# Designing a minibinder against Gp37

The binder covers a surface of the Gp37 protein from Idiomarinaceae where a strand and the loop after it lie beside a helix and a second strand. The starting design is a helical minibinder of 82 residues that faces this surface with its first and fourth helices.

Target sequence: MMRELIEQRLQTLTLDGEPVFQHIESATNLDSVIKNNRIATDTAFVIPMTDRGAADQLNTYQFQQPITTGVGVVIACRSINDRLGSDAIERMESLKVHVRQHLLGWEPSETYEALLFDQGRIVSFSKTAAFWLEQYRSRFTFRGQDHVS

Starting binder sequence: RNFLGLSQEEKREYFDEFIRGNGRLLGMSKEAIDRVIEAFNQRNITSKEELIEFFREFLADYGVPPEELADWFIQWVRESLQ

Predicted complex (target, then binder):
């Protein structure tokens, strides 16, 4: 499943031989990440986003349909002393860059096309943590079951 | 203790800290940060609805609904008071 592939990929993200994220977790949606988490260390959460069929590219012979699949990576950055401004901002910008460099253009499997960056935005912050959502998309071909005979 | 029960001076101090500390995460320029703080300093906000209207007027362009941003700020102040 795409979420597991991204989790495994993020586990290989290192800086100077050390993992960038101390924790990488799966979550069902953005609200569950924001409402239920106190961040002790830098953490990534992988959440599902939207699947969309590509109507203009249907293959009529075997009921094959390209599907654009969306996935979110929520980057949580801890601010220990709340020395507002540069430290938290600089860490978040660094985390974004490393995640994008690691995921953009990466093919998760023979099934999924290389990831493309879709958009990013801040989705929450508190005195102890900021949460940034990175949205990526990929494509795969879904094959309908043969209903003959 | 919550944001709405603070003095207006205390409200201005927490808002200043909130925006200067987090405004760049929202995508605000330094000039936008200064303008929003000055605008807040001229207001006498006494309700959550007035806070939401302030965020709608001055911070709508940054991709966060004003009700959500108001909730974030109120919670941020609550954490500061603990």

All structures and effects on binding here are computed predictions, presumably reasonable guesses, and none is measured. Each mutant is made from the best design so far, called the parent, and is compared with it. Mutations are always in the binder.

## 1. Asn22 to Tyr and Leu69 to His

Asn22, in helix 1, rests against target Phe125, which Leu69 in helix 4 only grazes. The mutant outperforms the starting design in silico and becomes the parent.

Tyr22 reaches both Ile122 and Phe125 on the target, while His69 makes no lasting contact. Target Phe125 also gains binder Trp76 as a neighbour and loses Leu26 and Trp72. The tyrosine ring plausibly covers the hydrophobic strand better, though either mutation could be responsible.

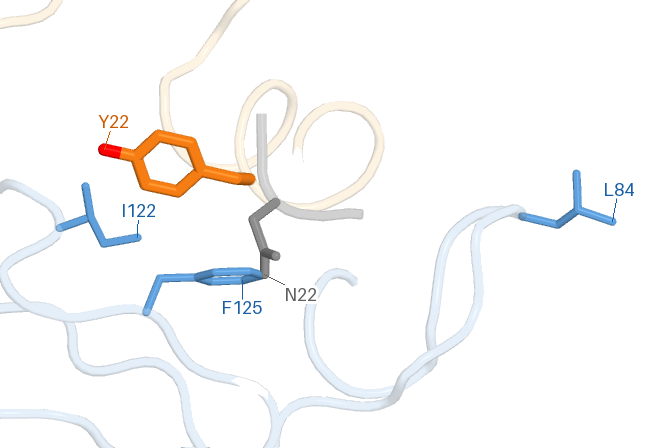
Asn22 to Tyr, with the old side chain gray, the new one orange, and target Leu84, Ile122 and Phe125 blue. These views use one predicted model apiece and draw its polar contacts as dashes; a bond that most other predictions lack is treated as absent in the text.

## 2. Arg20 to Tyr and Ser80 to Trp

Arg20 in helix 1 has no stable partner on the target, and Ser80 in helix 4 hydrogen-bonds to target Lys127. In silico, this pair underperforms the parent by a wide margin.

No reliable binding arrangement is predicted. A bulky indole may be a poor substitute for the small hydroxyl beside the lysine, but Tyr20 could also contribute.

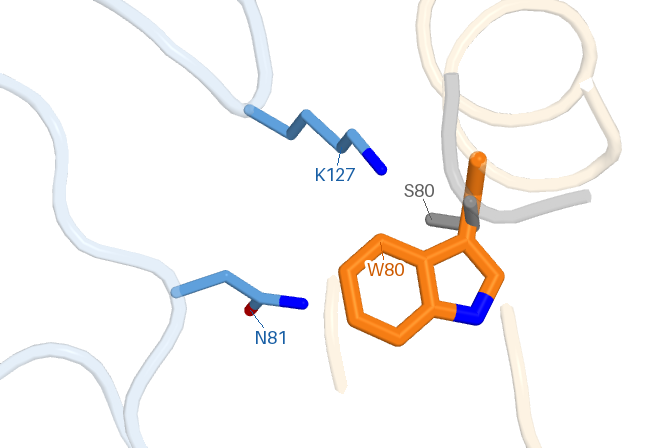
Ser80 to Trp, with target Asn81 and Lys127.

## 3. Glu79 to Arg

Glu79, in helix 4, lies against target Lys127 and hydrogen-bonds to its backbone. The mutant greatly underperforms in silico.

Its placement on the target becomes uncertain. Arginine removes a hydrogen-bond acceptor and brings positive charge next to a lysine, which probably explains why one mutation costs so much.

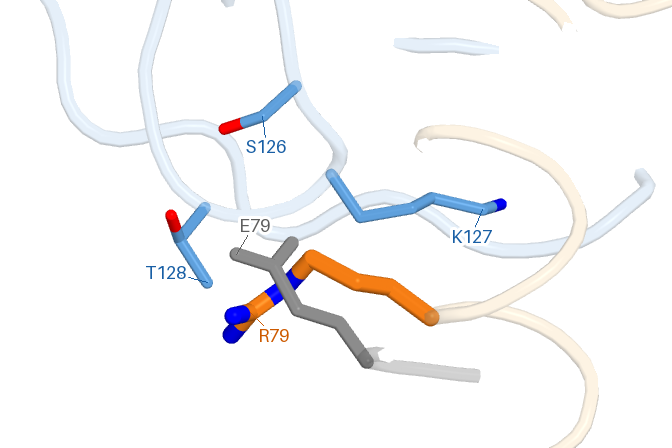
Glu79 to Arg beside target Ser126, Lys127 and Thr128.

## 4. Tyr22 to Leu and Glu68 to Asn

Tyr22 covers target Ile122 and Phe125, while Glu68 in helix 4 forms a salt bridge with target Arg121. Together the mutations underperform heavily in silico.

The prediction settles on no dependable complex. Losing an aromatic ring and a charge pair may loosen both helices at once, and the two effects cannot be separated.

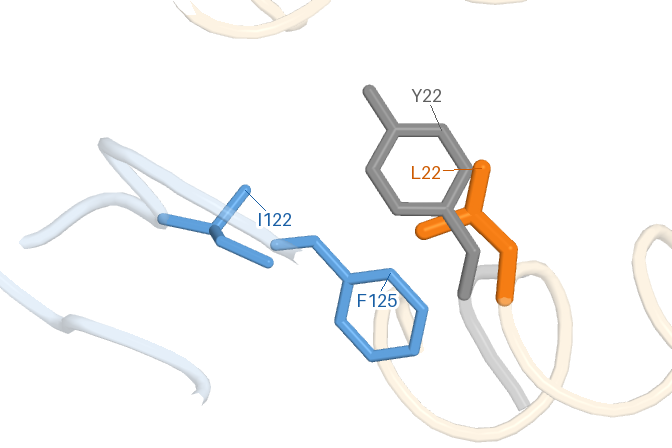
Tyr22 to Leu, overlaid on the parent's pose, with target Ile122 and Phe125.

## 5. Asp16 to Leu and Ser80 to Asp

Asp16 in helix 1 makes no consistent target contact, whereas Ser80 has its hydrogen bond to target Lys127. The result underperforms the parent sharply in silico.

There is no trustworthy pose to inspect. Aspartate might seem a natural partner for lysine, but in this pairing a complementary charge is not enough.

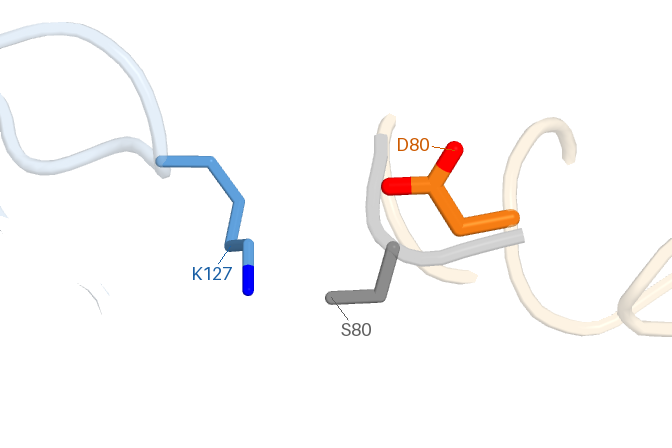
Ser80 to Asp, overlaid on the parent's pose, with target Lys127.

## 6. Pro65 to Val and Ser80 to Ala

Pro65, in a binder loop, just brushes target Arg121, and Ser80 bonds to target Lys127. This mutant underperforms severely in silico.

It cannot be placed with confidence. Alanine is small, so crowding at position 80 is an unlikely cause. Loss of the serine hydroxyl fits all the replacements there, although removing proline may also unsettle the loop.

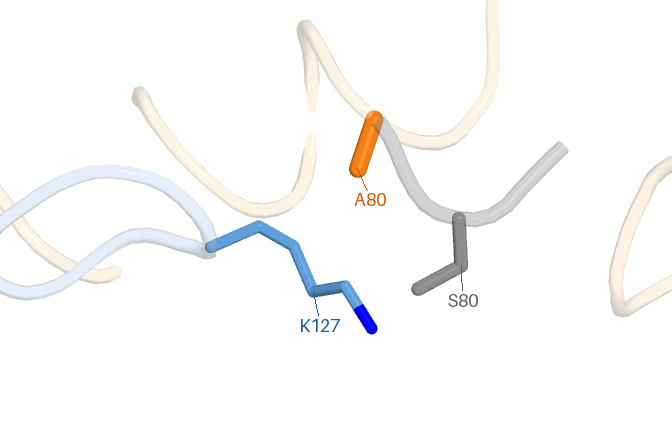
Ser80 to Ala, superimposed on the parent's pose, with target Lys127.

## 7. Arg20 to Gln and Trp76 to Leu

Arg20 lacks a steady partner, while Trp76 in helix 4 spreads across target Asn81, Phe125, Ser126 and Lys127. In silico the mutant underperforms the parent.

Gln20 stays unengaged, and Leu76 touches target Leu84 and Phe125. Binder Tyr14 picks up target Arg83 and Leu84, and binder Glu17 trades its Lys127 salt bridge for contact with Arg83. Binder Arg24 and Leu25 lose target Ile89 and Phe125, respectively. The shift suggests that the broad indole helps hold the binder in register.

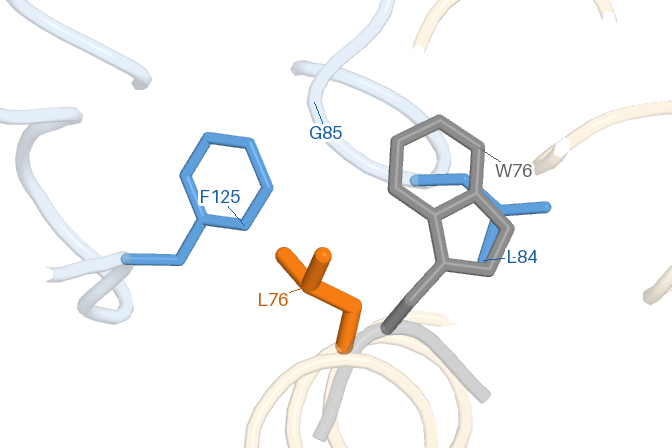
Trp76 to Leu, with the parent overlaid on the new pose, near target Leu84, Gly85 and Phe125.

## 8. Glu17 to Leu

Glu17, in helix 1, forms a salt bridge with target Lys127. Leucine here underperforms in silico.

Leu17 leans against target Arg83 instead, and binder Trp76 loses touch with target Asn81. The new nonpolar contact apparently does not repay the lost charge pair.

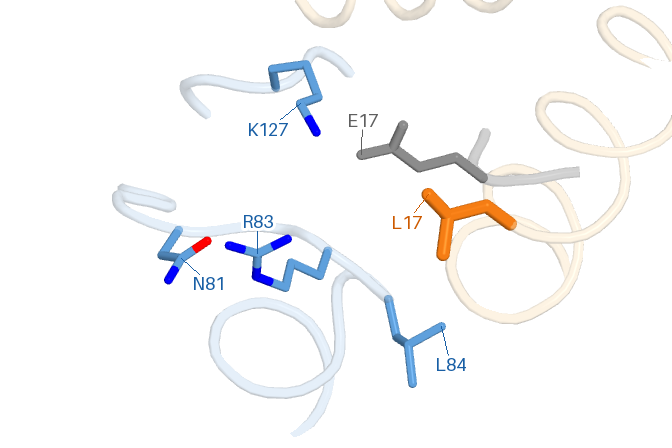
Glu17 to Leu among target Asn81, Arg83, Leu84 and Lys127.

## 9. Phe18 to Leu and Trp76 to Tyr

Phe18 in helix 1 and Trp76 both press on target Phe125, and Trp76 also meets Asn81, Ser126 and Lys127. The double mutant underperforms by a large margin in silico.

No convincing complex emerges. Shrinking two side chains around the same phenylalanine may leave it poorly enclosed, even though position 76 stays aromatic.

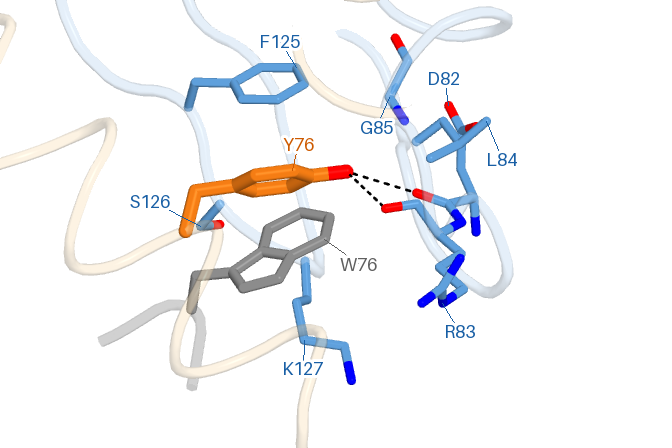
Trp76 to Tyr, with target Asp82 through Gly85 and Phe125 through Lys127.

## 10. Glu79 to Trp and Ser80 to Arg

Both original residues hydrogen-bond to target Lys127, Glu79 through the lysine's backbone. In silico, their replacements underperform drastically.

The binding geometry is unresolved. Trading two polar partners for a large ring and a positive charge probably makes this end of helix 4 a poor match for the lysine.

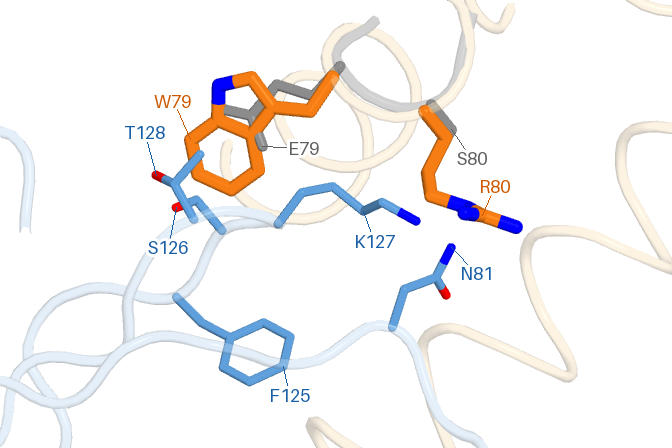
Glu79 to Trp and Ser80 to Arg, overlaid on the parent's pose, with target Asn81 and Phe125 through Thr128.

## 11. Leu25 to Ile and Trp72 to Phe

Leu25 in helix 1 contacts target Met92, Ile122 and Phe125, and Trp72 in helix 4 lies over target Val123 and Ser124. This mutant outperforms the parent in silico, and both mutations are carried forward.

Ile25 nestles among target Ile89, Met92, Phe125 and Trp132, and its backbone hydrogen-bonds to Lys96. Phe72 keeps the strand contacts and adds Phe125. Binder Glu17 gains a salt bridge to target Arg83, while binder Trp76 loses Asn81. The two new shapes seem to fit the hydrophobic patch more closely, but neither is tested alone.

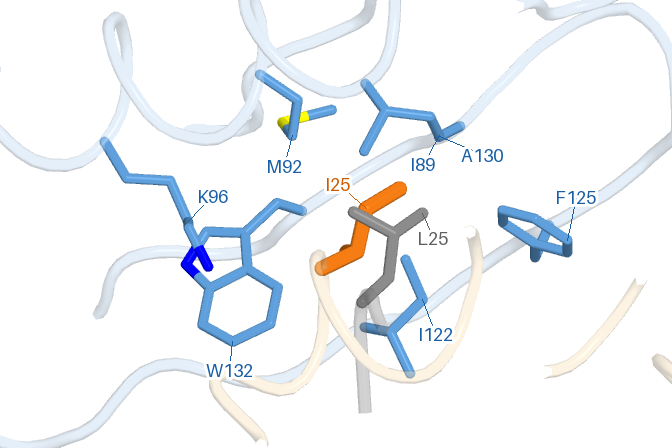
Leu25 to Ile, with target residues including Ile89, Met92, Lys96, Phe125 and Trp132.

## 12. Ile25 to Leu and Phe72 to His

Ile25 sits against target Ile89, Met92, Phe125 and Trp132, and Phe72 spans target Val123 through Phe125. Against the new parent, the mutant strongly underperforms in silico.

Leu25 keeps the backbone bond to target Lys96 but exchanges Trp132 for Ile122. His72 touches target Ile122 and Val123, bonding to the former's backbone, and leaves Ser124 and Phe125. Target Lys127 loses its packing with binder Glu79 and its bond to Ser80. A polar ring may draw helix 4 out of position, though Leu25 could share the blame.

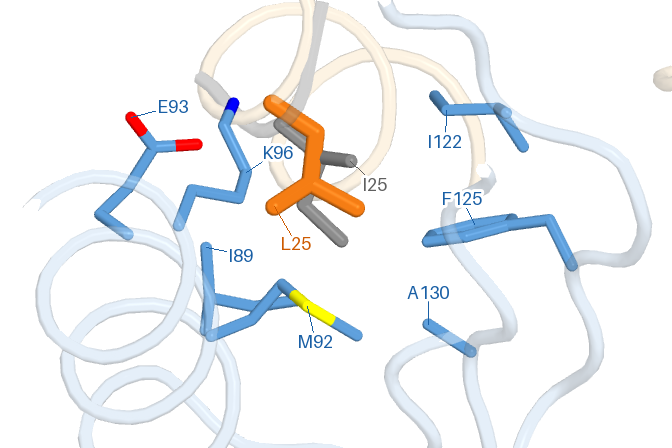
Ile25 to Leu, with target residues including Ile89, Met92, Lys96, Ile122 and Phe125.

## 13. Tyr22 to Met and Glu79 to Gln

Tyr22 lies on target Ile122 and Phe125, and Glu79 both touches target Lys127 and bonds to its backbone. In silico the combination underperforms by a long way.

Met22 keeps the same neighbours, and Gln79 keeps the hydrogen bond but not the packing. Binder Phe72 gains target Ile122, and binder Glu17 loses its bridge to Arg83. These modest changes hardly explain so large a drop. The missing negative charge may matter, as it is absent in every replacement of Glu79.

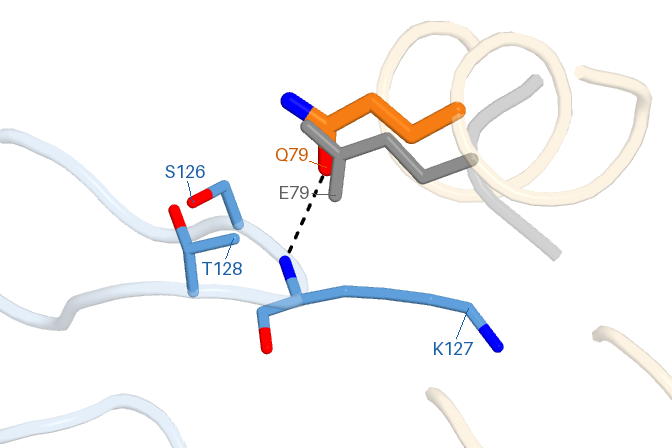
Glu79 to Gln beside target Ser126, Lys127 and Thr128.

## 14. Tyr22 to Phe and Leu26 to Ile

Both helix 1 residues contact target Ile122, and Tyr22 also meets Phe125. The mutant underperforms the parent in silico.

Phe22 and Ile26 retain those partners, but binder Arg24 loses a salt bridge with target Glu90. Removing the hydroxyl or moving the side-chain branch may subtly alter how helix 1 sits.

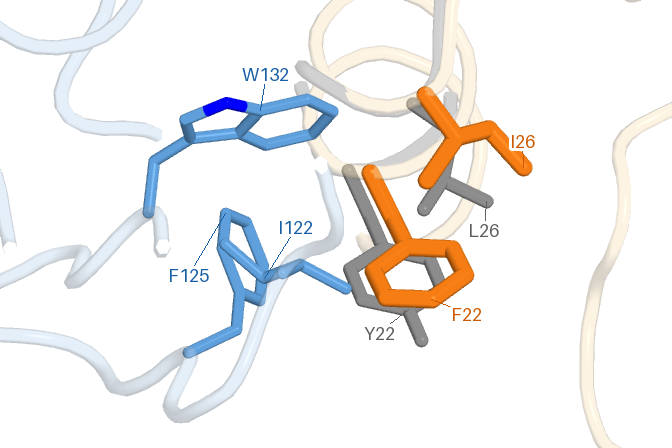
Tyr22 to Phe and Leu26 to Ile, with target Ile122, Phe125 and Trp132.

## 15. Leu59 to Phe

Leu59 lies in a binder loop and has no persistent contact with the target. Phenylalanine outperforms it in silico, making this mutant the parent.

Phe59 does not engage the target either, so the contacts do not explain the gain. Better packing within the binder is one possibility.

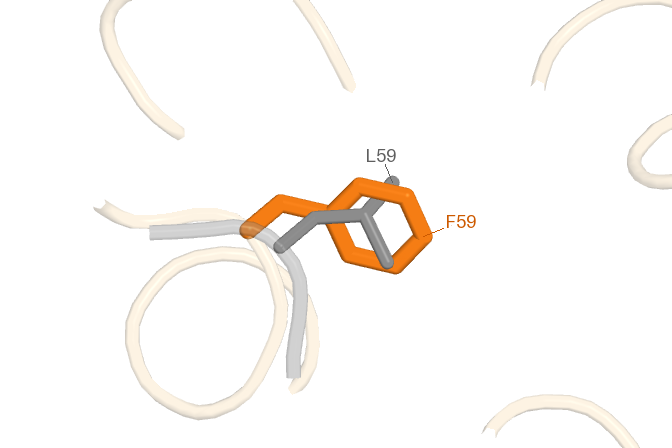
Leu59 to Phe, with no target residue near enough to be drawn.

## 16. Ile25 to Leu and Phe72 to Asn

Ile25 touches target Ile89, Met92, Phe125 and Trp132, while Phe72 covers target Val123 through Phe125. This pair greatly underperforms in silico.

Leu25 again swaps target Trp132 for Ile122, and now also loses the Lys96 bond. Asn72 only skims the strand, although binder Glu79 gains contact and a hydrogen bond with target Ser126. As with histidine, a polar residue at position 72 probably covers the strand poorly, but both mutants also carry Leu25.

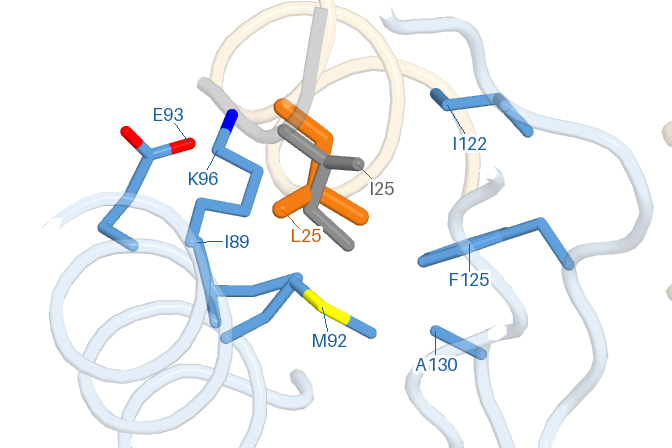
Ile25 to Leu near target Ile89, Met92, Lys96, Ile122 and Phe125.

## 17. Arg24 to Ala and Tyr62 to Arg

Arg24 in helix 1 lies along target Ile89 and Glu93, forming a salt bridge with the latter. Tyr62, in a binder loop, lightly touches target Arg121. In silico, the mutant underperforms severely.

Its position on the target is unclear. Alanine cannot form the salt bridge, and Arg62 may repel target Arg121, so either mutation could account for the loss.

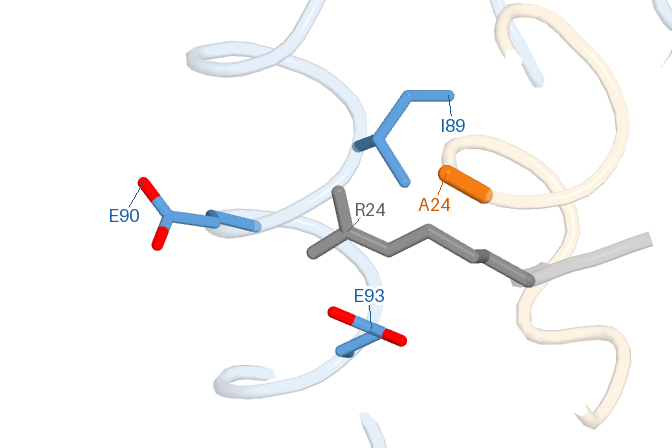
Arg24 to Ala, overlaid on the parent's pose, with target Ile89, Glu90 and Glu93.

## The best design

Mutant 15 is the best overall. It carries Asn22 to Tyr, Leu25 to Ile, Leu59 to Phe, Leu69 to His and Trp72 to Phe. It far outperforms the starting design in silico, and its interface is predicted with confidence.

Final binder sequence: RNFLGLSQEEKREYFDEFIRGYGRILGMSKEAIDRVIEAFNQRNITSKEELIEFFREFFADYGVPPEEHADFFIQWVRESLQ

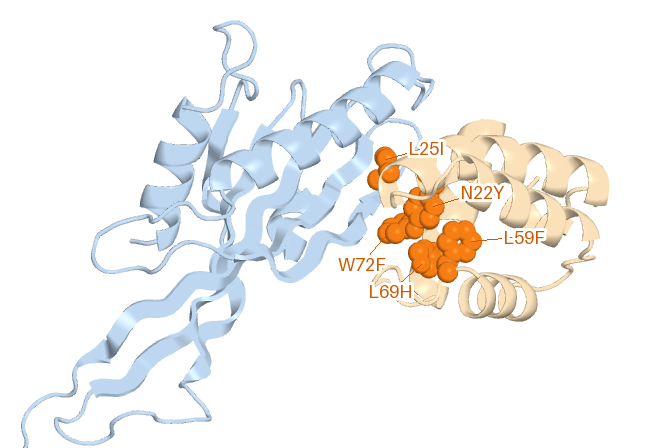
The final complex, with the target pale blue, the binder pale orange and the side chains that differ from the start as orange spheres.

## What this target wants from a binder

The predictions favor a hydrophobic enclosure around target Phe125, built from binder Phe18, Tyr22, Ile25, Phe72 and Trp76. The preferred combination has aromatic rings over the strand, Leu26 against target Ile122, and an isoleucine at position 25 reaching the target helix and Trp132. Away from the interface, phenylalanine is favored over leucine at binder position 59.

Around this centre, the predictions favor matched polar partners. Target Lys127 takes acidic side chains at binder positions 17 and 79, each supported by a single mutation, and a small hydroxyl at position 80. Binder Glu68 pairs with target Arg121, and binder Arg24 with target Glu93.

The predictions disfavor positive charge or lost acids near target Lys127, replacement of Ser80, polar residues at position 72, and smaller side chains in place of Phe18, Tyr22 or Trp76. Most of these preferences come from paired mutations, so they are firmer for the combinations than for any one residue.